Designing a nanobody against a Gloeothece heavy metal ATPase

The target is a heavy metal translocating P-type ATPase from Gloeothece, possibly just one domain of it. The site spans two helical stretches and neighbouring loops, mixing hydrophobic and charged side chains. The binder is a 114-residue nanobody, numbered sequentially along its chain. All structures and outcomes here are computed predictions, untested by experiment.

Target sequence: MEYDVVHQVPGRVRYRIPQLAHDPELVENLQFLLGREEYVTEVRIKPFASSLVVSYQTESLSAEKVQTQLENLFKIADLVFPKEVQKKP

Starting nanobody: QVQLQESGGGLVQAGGSLRLSCAASGSLTDNNLVGWYRQAPGKQREFVAISYIDLLVYAGSVKGRFTISRDNAKNTVYLQMNSLEPEDTAVYYCNVQEGRTDYWGQGTQVTVSA

Co-folded model of the target and the binder:
Amino acid sequence: MEYDVVHQVPGRVRYRIPQLAHDPELVENLQFLLGREEYVTEVRIKPFASSLVVSYQTESLSAEKVQTQLENLFKIADLVFPKEVQKKP
Amino acid sequence: QVQLQESGGGLVQAGGSLRLSCAASGSLTDNNLVGWYRQAPGKQREFVAISYIDLLVYAGSVKGRFTISRDNAKNTVYLQMNSLEPEDTAVYYCNVQEGRTDYWGQGTQVTVSA
Repeated sequence: MEYDVVHQVPGRVRYRIPQLAHDPELVENLQFLLGREEYVTEVRIKPFASSLVVSYQTESLSAEKVQTQLENLFKIADLVFPKEVQKKP
Repeated sequence: QVQLQESGGGLVQAGGSLRLSCAASGSLTDNNLVGWYRQAPGKQREFVAISYIDLLVYAGSVKGRFTISRDNAKNTVYLQMNSLEPEDTAVYYCNVQEGRTDYWGQGTQVTVSA
């Protein structure tokens, strides 16, 4: 899926993701996957504005590492429905 | 730069099992997104399984039959394929992501006969 960083400050990043506007399963998957991450403190999605805002802890991870991890989760969210995601035992 | 080499493919009867291996030339950590994809003749490459940190994700068609695993000390990713069906016939590709860069192997053929 396509995404762009629109705005970024320490602890908060806004993505523009056009697919959000027409893929409610992607919205569900993102809310589920991001909500499980300990470093993520808030997720706000406005699907019809193609907007995802993620607030995150800055204490243990650099902004670059957070961005890489978020983008890996975007790839997973685009592949599968939330029911199919399993936690490793 | 990471190089990937798949092995373990072959011909197997329906109901059988195969284990695929993917050797990586670089170091693997849990922060590398690793996965298996497959491509049947005349079709687009499709997702099979992904491992990322504590997440395991499977395509619905293989869930319960296939298991992805990895041994980071050996820089190797595995796909255990049980209860194989003719519809599983495809070239299977290993994928490793490092940052924003995708690395792919050359693929290994799996053929499941009725």

Mutations are always in the binder, and each design is made from and compared with the best design so far.

1. Q: In CDR3, Arg100 forms a salt bridge with the target's Glu71. Would Arg100Thr likely compromise the binder's hold? A: Yes, the predicted hold weakens, and the starting design stays. The model cannot place the variant reliably. Losing the charge pair may matter in this setting, though one substitution cannot show that the position needs a charge.

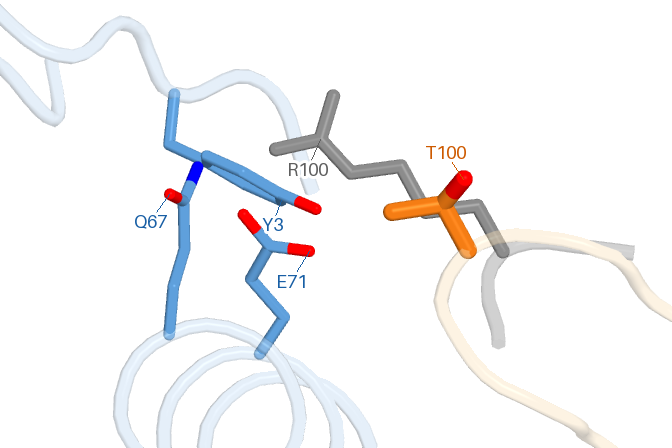
Arg100Thr beside the target's Tyr3, Gln67 and Glu71, with the old side chain gray, the new one orange and target residues blue. Each close-up shows one of several predicted models, with close polar atoms joined by dashes; some don't hold up in repeat predictions, and the text doesn't count them.

2. Q: Asn31 in CDR1 grazes the target's Lys65, Gln69 and Asn72. How does Asn31Asp affect affinity? A: It has no discernible effect on predicted affinity and is set aside. Asp31 forms a salt bridge with Lys65, but a charge pair at the edge of an interface may barely repay the cost of displacing water.

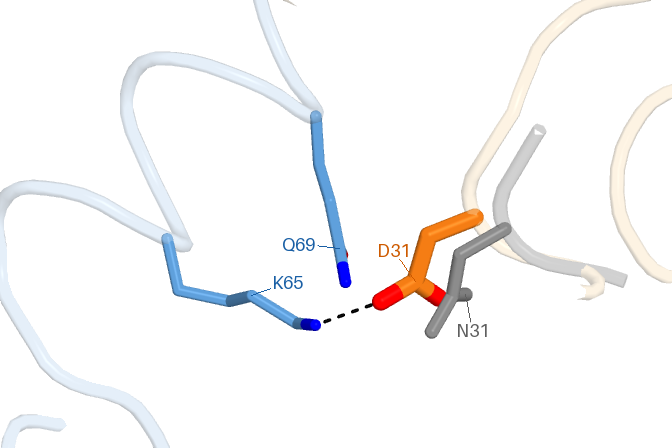
Asn31Asp with the target's Lys65 and Gln69.

3. Q: Gln97 in CDR3 rests against the target's Lys75. Can you tell me whether Gln97Val improves or worsens binding? A: It improves predicted binding and is carried forward. Val97 only brushes the target's Asn72 and Lys75, while binder Arg100 settles against Glu71 and binder Val57 loses its packing with Val80. These contacts do not clearly explain the gain; a compact valine may help shape the loop.

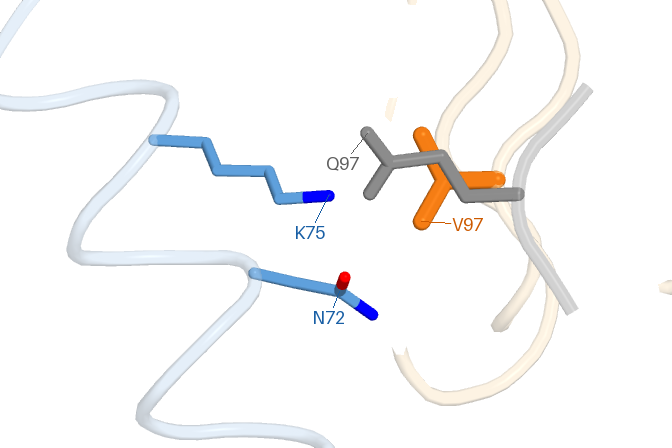
Gln97Val with the target's Asn72 and Lys75.

4. Q: In CDR2, Ile50 lies against the target's Ile76 and Leu79, Leu55 leans on Arg36, and Tyr58 skims Glu84. Would Ile50Leu + Leu55Gln + Tyr58Trp likely loosen the hold? A: Yes, the predicted hold is far weaker, and the design is dropped. No dependable binding arrangement emerges. Reshaping one hydrophobic contact and making another polar could spoil the fit, but no single mutation can be blamed.

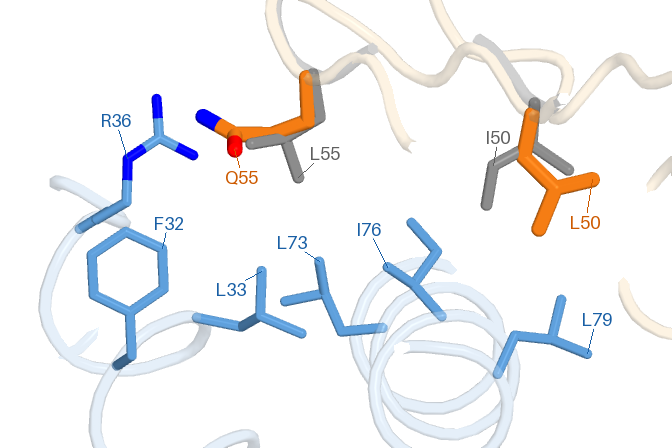
Leu55Gln and Ile50Leu laid onto the earlier design's pose, near the target's Leu33, Arg36, Ile76 and Leu79.

5. Q: Val57 in CDR2 makes only glancing contact with the target's Ile76 and Val80. What is the effect of Val57Tyr on affinity? A: Predicted affinity decreases, so valine stays. Tyr57 does press against Val80 and hydrogen bonds to the backbone of Phe81. Added contacts need not mean a better fit, and the rigid, polar-tipped ring may be awkward to accommodate here.

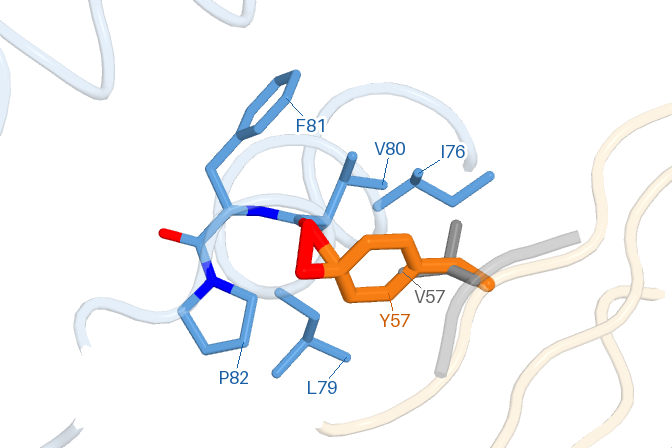
Val57Tyr with the target's Ile76, Val80 and Phe81.

6. Q: Asp102 in CDR3 makes a salt bridge with the target's Lys75. Does Asp102Trp improve or worsen binding? A: It greatly worsens predicted binding and is discarded. The variant's position on the target becomes uncertain. Tryptophan cannot pair with the lysine's charge, and its bulk probably adds to the problem.

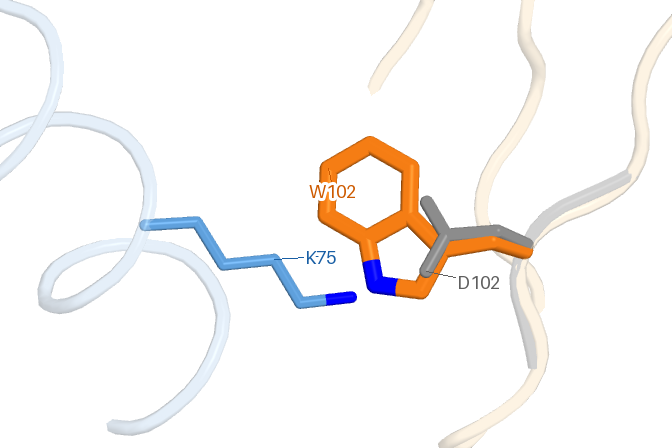
Asp102Trp laid onto the earlier design's pose, beside the target's Lys75.

7. Q: Tyr52 in CDR2 sits against the target's Asn72, Leu73 and Ile76. In CDR3, Gly99 lightly touches Thr68 and Asn72, and Arg100 lies along Glu71 in a salt bridge. Would Tyr52Phe + Gly99Gln + Arg100Lys likely compromise the hold? A: Unlikely; the predicted hold stays about the same, and the set is not adopted. Phe52 keeps the ring's contacts and adds Gln69. Lys100 keeps the salt bridge and reaches Gln67 and Thr68, Gln99 finds no lasting partner, and binder Val57 returns to Val80. Preserving the ring and the charge probably preserves the interface, though gains and losses could be cancelling.

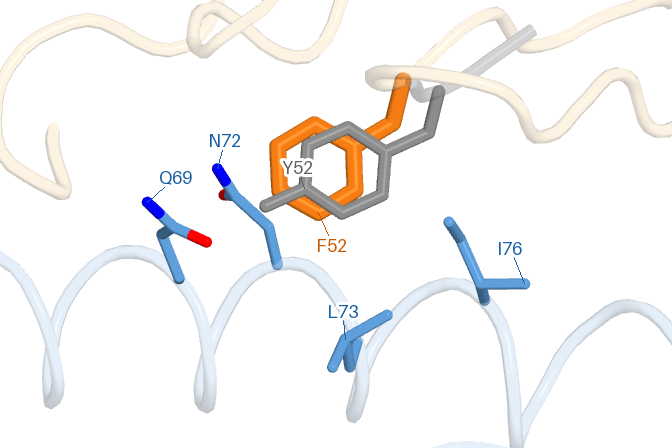
Tyr52Phe with the target's Gln69, Asn72, Leu73 and Ile76.

8. Q: Asp54 in CDR2 forms a salt bridge with the target's Arg36, Leu55 rests on that same arginine, and Arg100 pairs with Glu71. How does Asp54Gly + Leu55Arg + Arg100Lys affect affinity? A: Predicted affinity falls sharply, and none of these is kept. The model finds no trustworthy placement. Removing an acid and adding a positive charge beside Arg36 plausibly turns attraction into repulsion. Lys100, tolerated in the previous design, is a less likely cause.

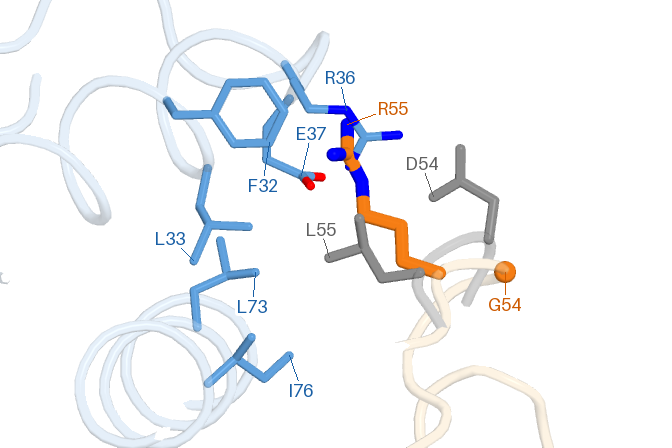
Leu55Arg and Asp54Gly laid onto the earlier design's pose, near the target's Leu33, Arg36, Glu37 and Ile76.

9. Q: Asp102 still pairs with the target's Lys75. Can you tell me whether Asp102Met helps or harms binding? A: It harms predicted binding, so aspartate stays. The modelled complex is unreliable. Flexible methionine costs less than tryptophan does, but both remove the negative charge, suggesting that the salt bridge itself matters.

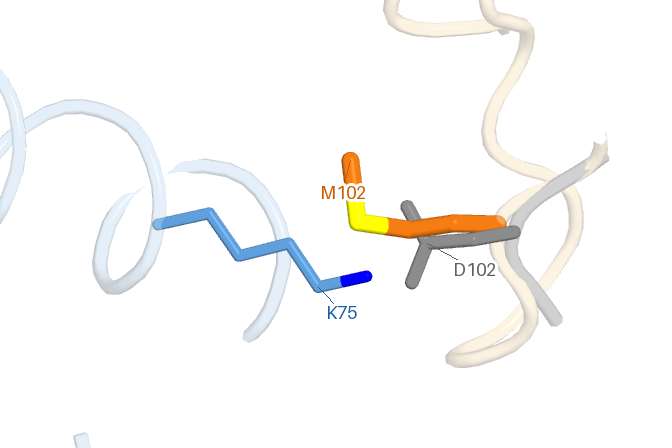
Asp102Met laid onto the earlier design's pose, beside the target's Lys75.

10. Q: Tyr52 covers the target's Asn72, Leu73 and Ile76, Leu55 meets Arg36, and Tyr58 just reaches Glu84. Would Tyr52Ile + Leu55Ser + Tyr58Arg likely weaken the hold? A: Yes, the predicted loss is large, and the design is abandoned. It has no convincing position on the target. Giving up both a broad ring and a leucine probably strips hydrophobic surface from CDR2, although the three effects cannot be separated.

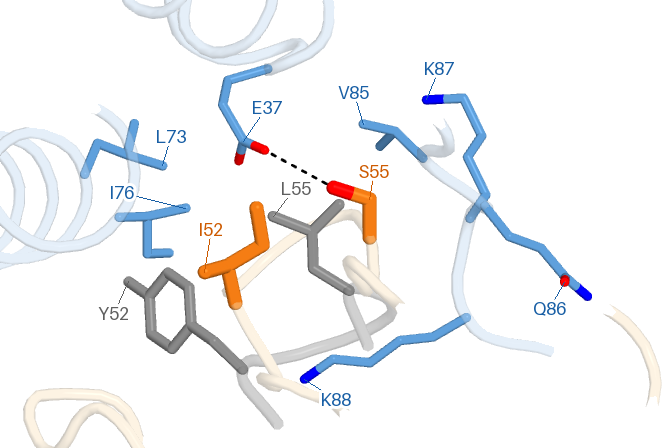
Tyr52Ile and Leu55Ser with target residues including Glu37, Leu73, Ile76 and Gln86.

11. Q: Leu55 leans on the target's Arg36. What does Leu55Met do to affinity? A: Predicted affinity shows no discernible change, and leucine is retained. Met55 instead nestles against the target's Leu33, Leu73 and Ile76. A flexible hydrophobic side chain seems to trade one set of contacts for another of similar value.

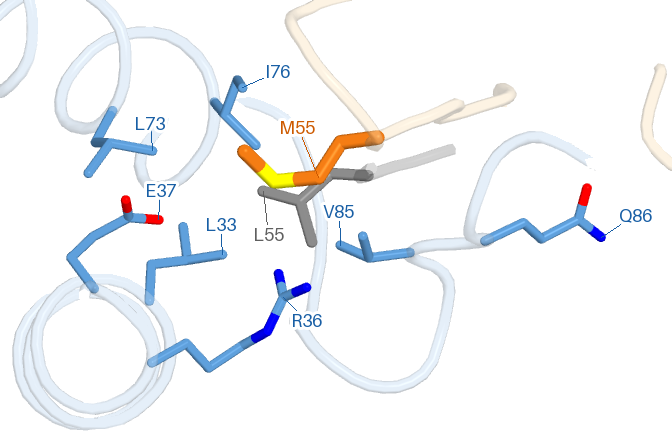
Leu55Met with the target's Leu33, Arg36, Leu73 and Ile76.

12. Q: Val57 only grazes the target's Ile76 and Val80. Does Val57Leu improve or worsen binding? A: It greatly improves predicted binding and joins Gln97Val in the best design so far. Leu57 sits against the target's Phe81. Elsewhere, binder Leu33 and Val97 close onto Lys75, and binder Leu55 onto Ile76. Leucine probably supplies the reach that valine lacks without tyrosine's bulk, letting the wider interface settle.

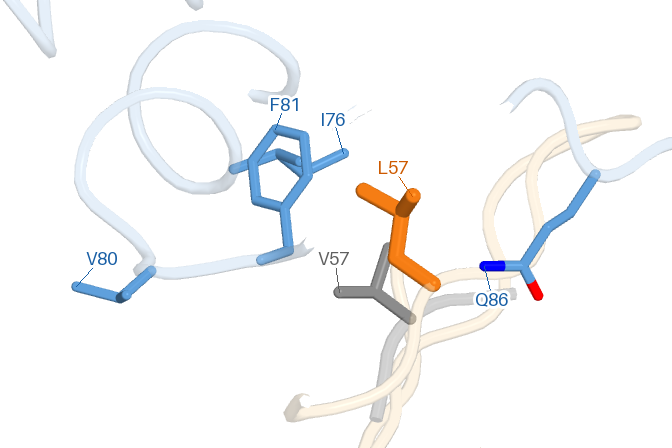
Val57Leu with the target's Ile76, Val80, Phe81 and Gln86.

13. Q: Leu55 now touches both Arg36 and Ile76 of the target. Would Leu55Ile likely compromise the hold? A: Yes, the predicted hold slackens, and leucine stays. Ile55 keeps Ile76 but loses Arg36. Isoleucine branches closer to the backbone than leucine or methionine does, so shape appears to matter here as well as hydrophobicity.

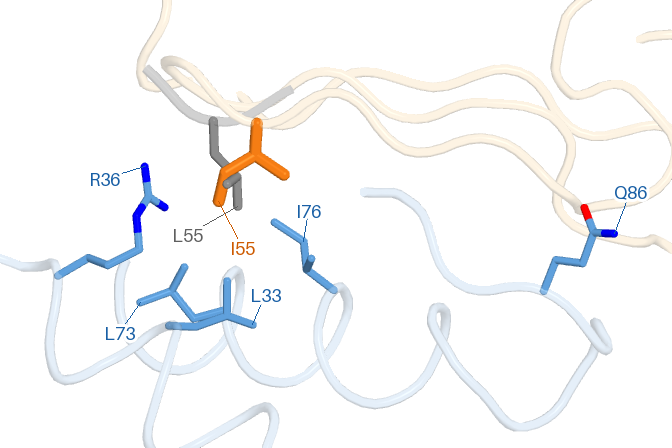
Leu55Ile with the target's Leu33, Arg36, Leu73 and Ile76.

14. Q: Tyr52 lies across the target's Asn72, Leu73 and Ile76, and now also hydrogen bonds to Asn72. How does Tyr52Lys affect affinity? A: Predicted affinity drops steeply, and the mutation is rejected. The binder can no longer be placed with confidence. Lysine removes the flat ring and brings a charge to a largely hydrophobic patch, which probably suits it poorly.

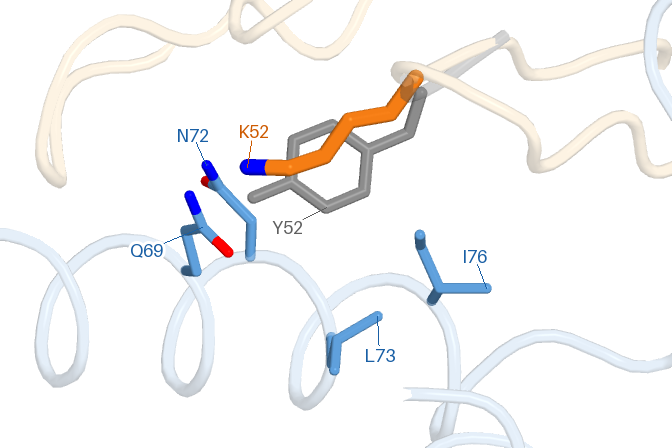
Tyr52Lys laid onto the earlier design's pose, with the target's Gln69, Asn72, Leu73 and Ile76.

15. Q: Ile53 in CDR2 brushes the target's Gln69. Can you tell me whether Ile53Lys improves or worsens binding? A: It improves predicted binding and is carried forward. Lys53 forms a salt bridge with the target's Glu37 and a hydrogen bond to Gln69. Unlike at position 52, lysine replaces a little-used side chain and finds polar partners, which probably explains the gain.

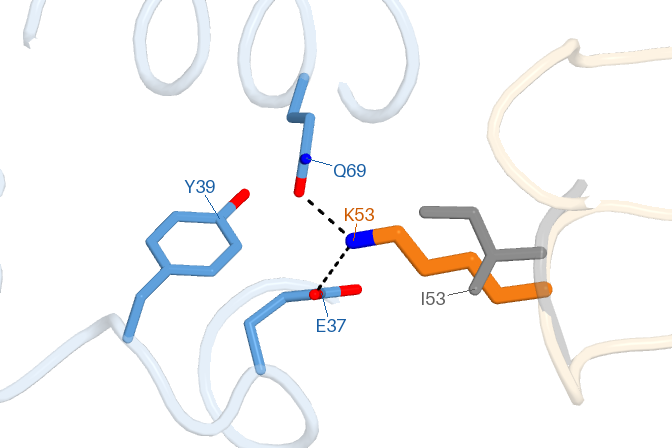
Ile53Lys with the target's Glu37, Tyr39 and Gln69.

16. Q: Asn31 skims the target's Gln69 and Asn72, Leu56 in CDR2 grazes Val85 and Lys87, and Arg100 lies against Glu71 in a salt bridge. Would Asn31Asp + Leu56Ile + Arg100Val likely compromise the hold? A: Unlikely; the predicted hold tightens, and all three are kept. Asp31 and Ile56 make no consistent target contact. Val100 rests on Thr68 and Glu71, and its backbone hydrogen bonds to Lys75. Binder Gly99 gains a backbone hydrogen bond to Asn72, and framework Phe47 reaches Val80. Closer seating of CDR3 may offset the lost salt bridge, but no mutation can take sole credit. The contrast with Arg100Thr could reflect valine's greater hydrophobicity or the other changes in the binder.

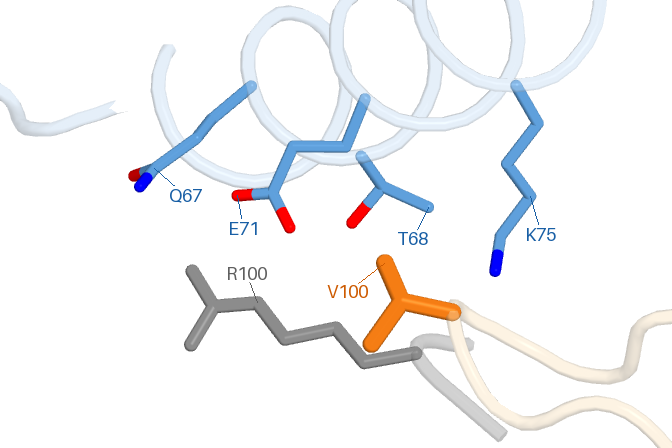
Arg100Val with the target's Gln67, Thr68, Glu71 and Lys75.

The best design overall carries Asn31Asp + Ile53Lys + Leu56Ile + Val57Leu + Gln97Val + Arg100Val. It is predicted to bind far better than the starting nanobody, with a confidently modelled interface.

Final nanobody: QVQLQESGGGLVQAGGSLRLSCAASGSLTDDNLVGWYRQAPGKQREFVAISYKDLILYAGSVKGRFTISRDNAKNTVYLQMNSLEPEDTAVYYCNVVEGVTDYWGQGTQVTVSA

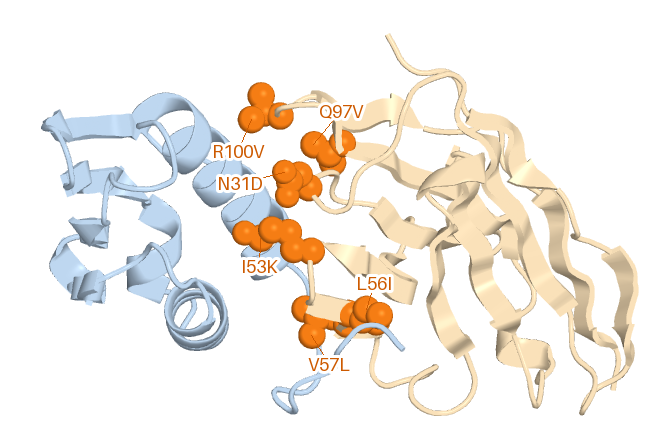
The whole final complex, with the target pale blue, the binder pale orange and side chains that differ from the start as orange spheres.

The predictions favor a binder that covers the target's hydrophobic strip of Leu73, Ile76, Leu79, Val80 and Phe81. Binder Leu33, Phe47, Ile50, Tyr52, Leu55 and Leu57 provide that cover. Position 52 appears to need an aromatic ring, position 55 suits leucine or methionine, and leucine at 57 gives the largest predicted gain.

Around this strip, the predictions favor matched charges: binder Lys53 with the target's Glu37, Asp54 with Arg36, and Asp102 with Lys75. In CDR3, they favor valine at 97 and, in the final combination, accept valine at 100, so the salt bridge to Glu71 is not indispensable.

They argue against lysine at 52, isoleucine at 55, tyrosine at 57 and hydrophobic replacements for Asp102. Polar or charged residues at 55 also look risky, though they appear only alongside other mutations.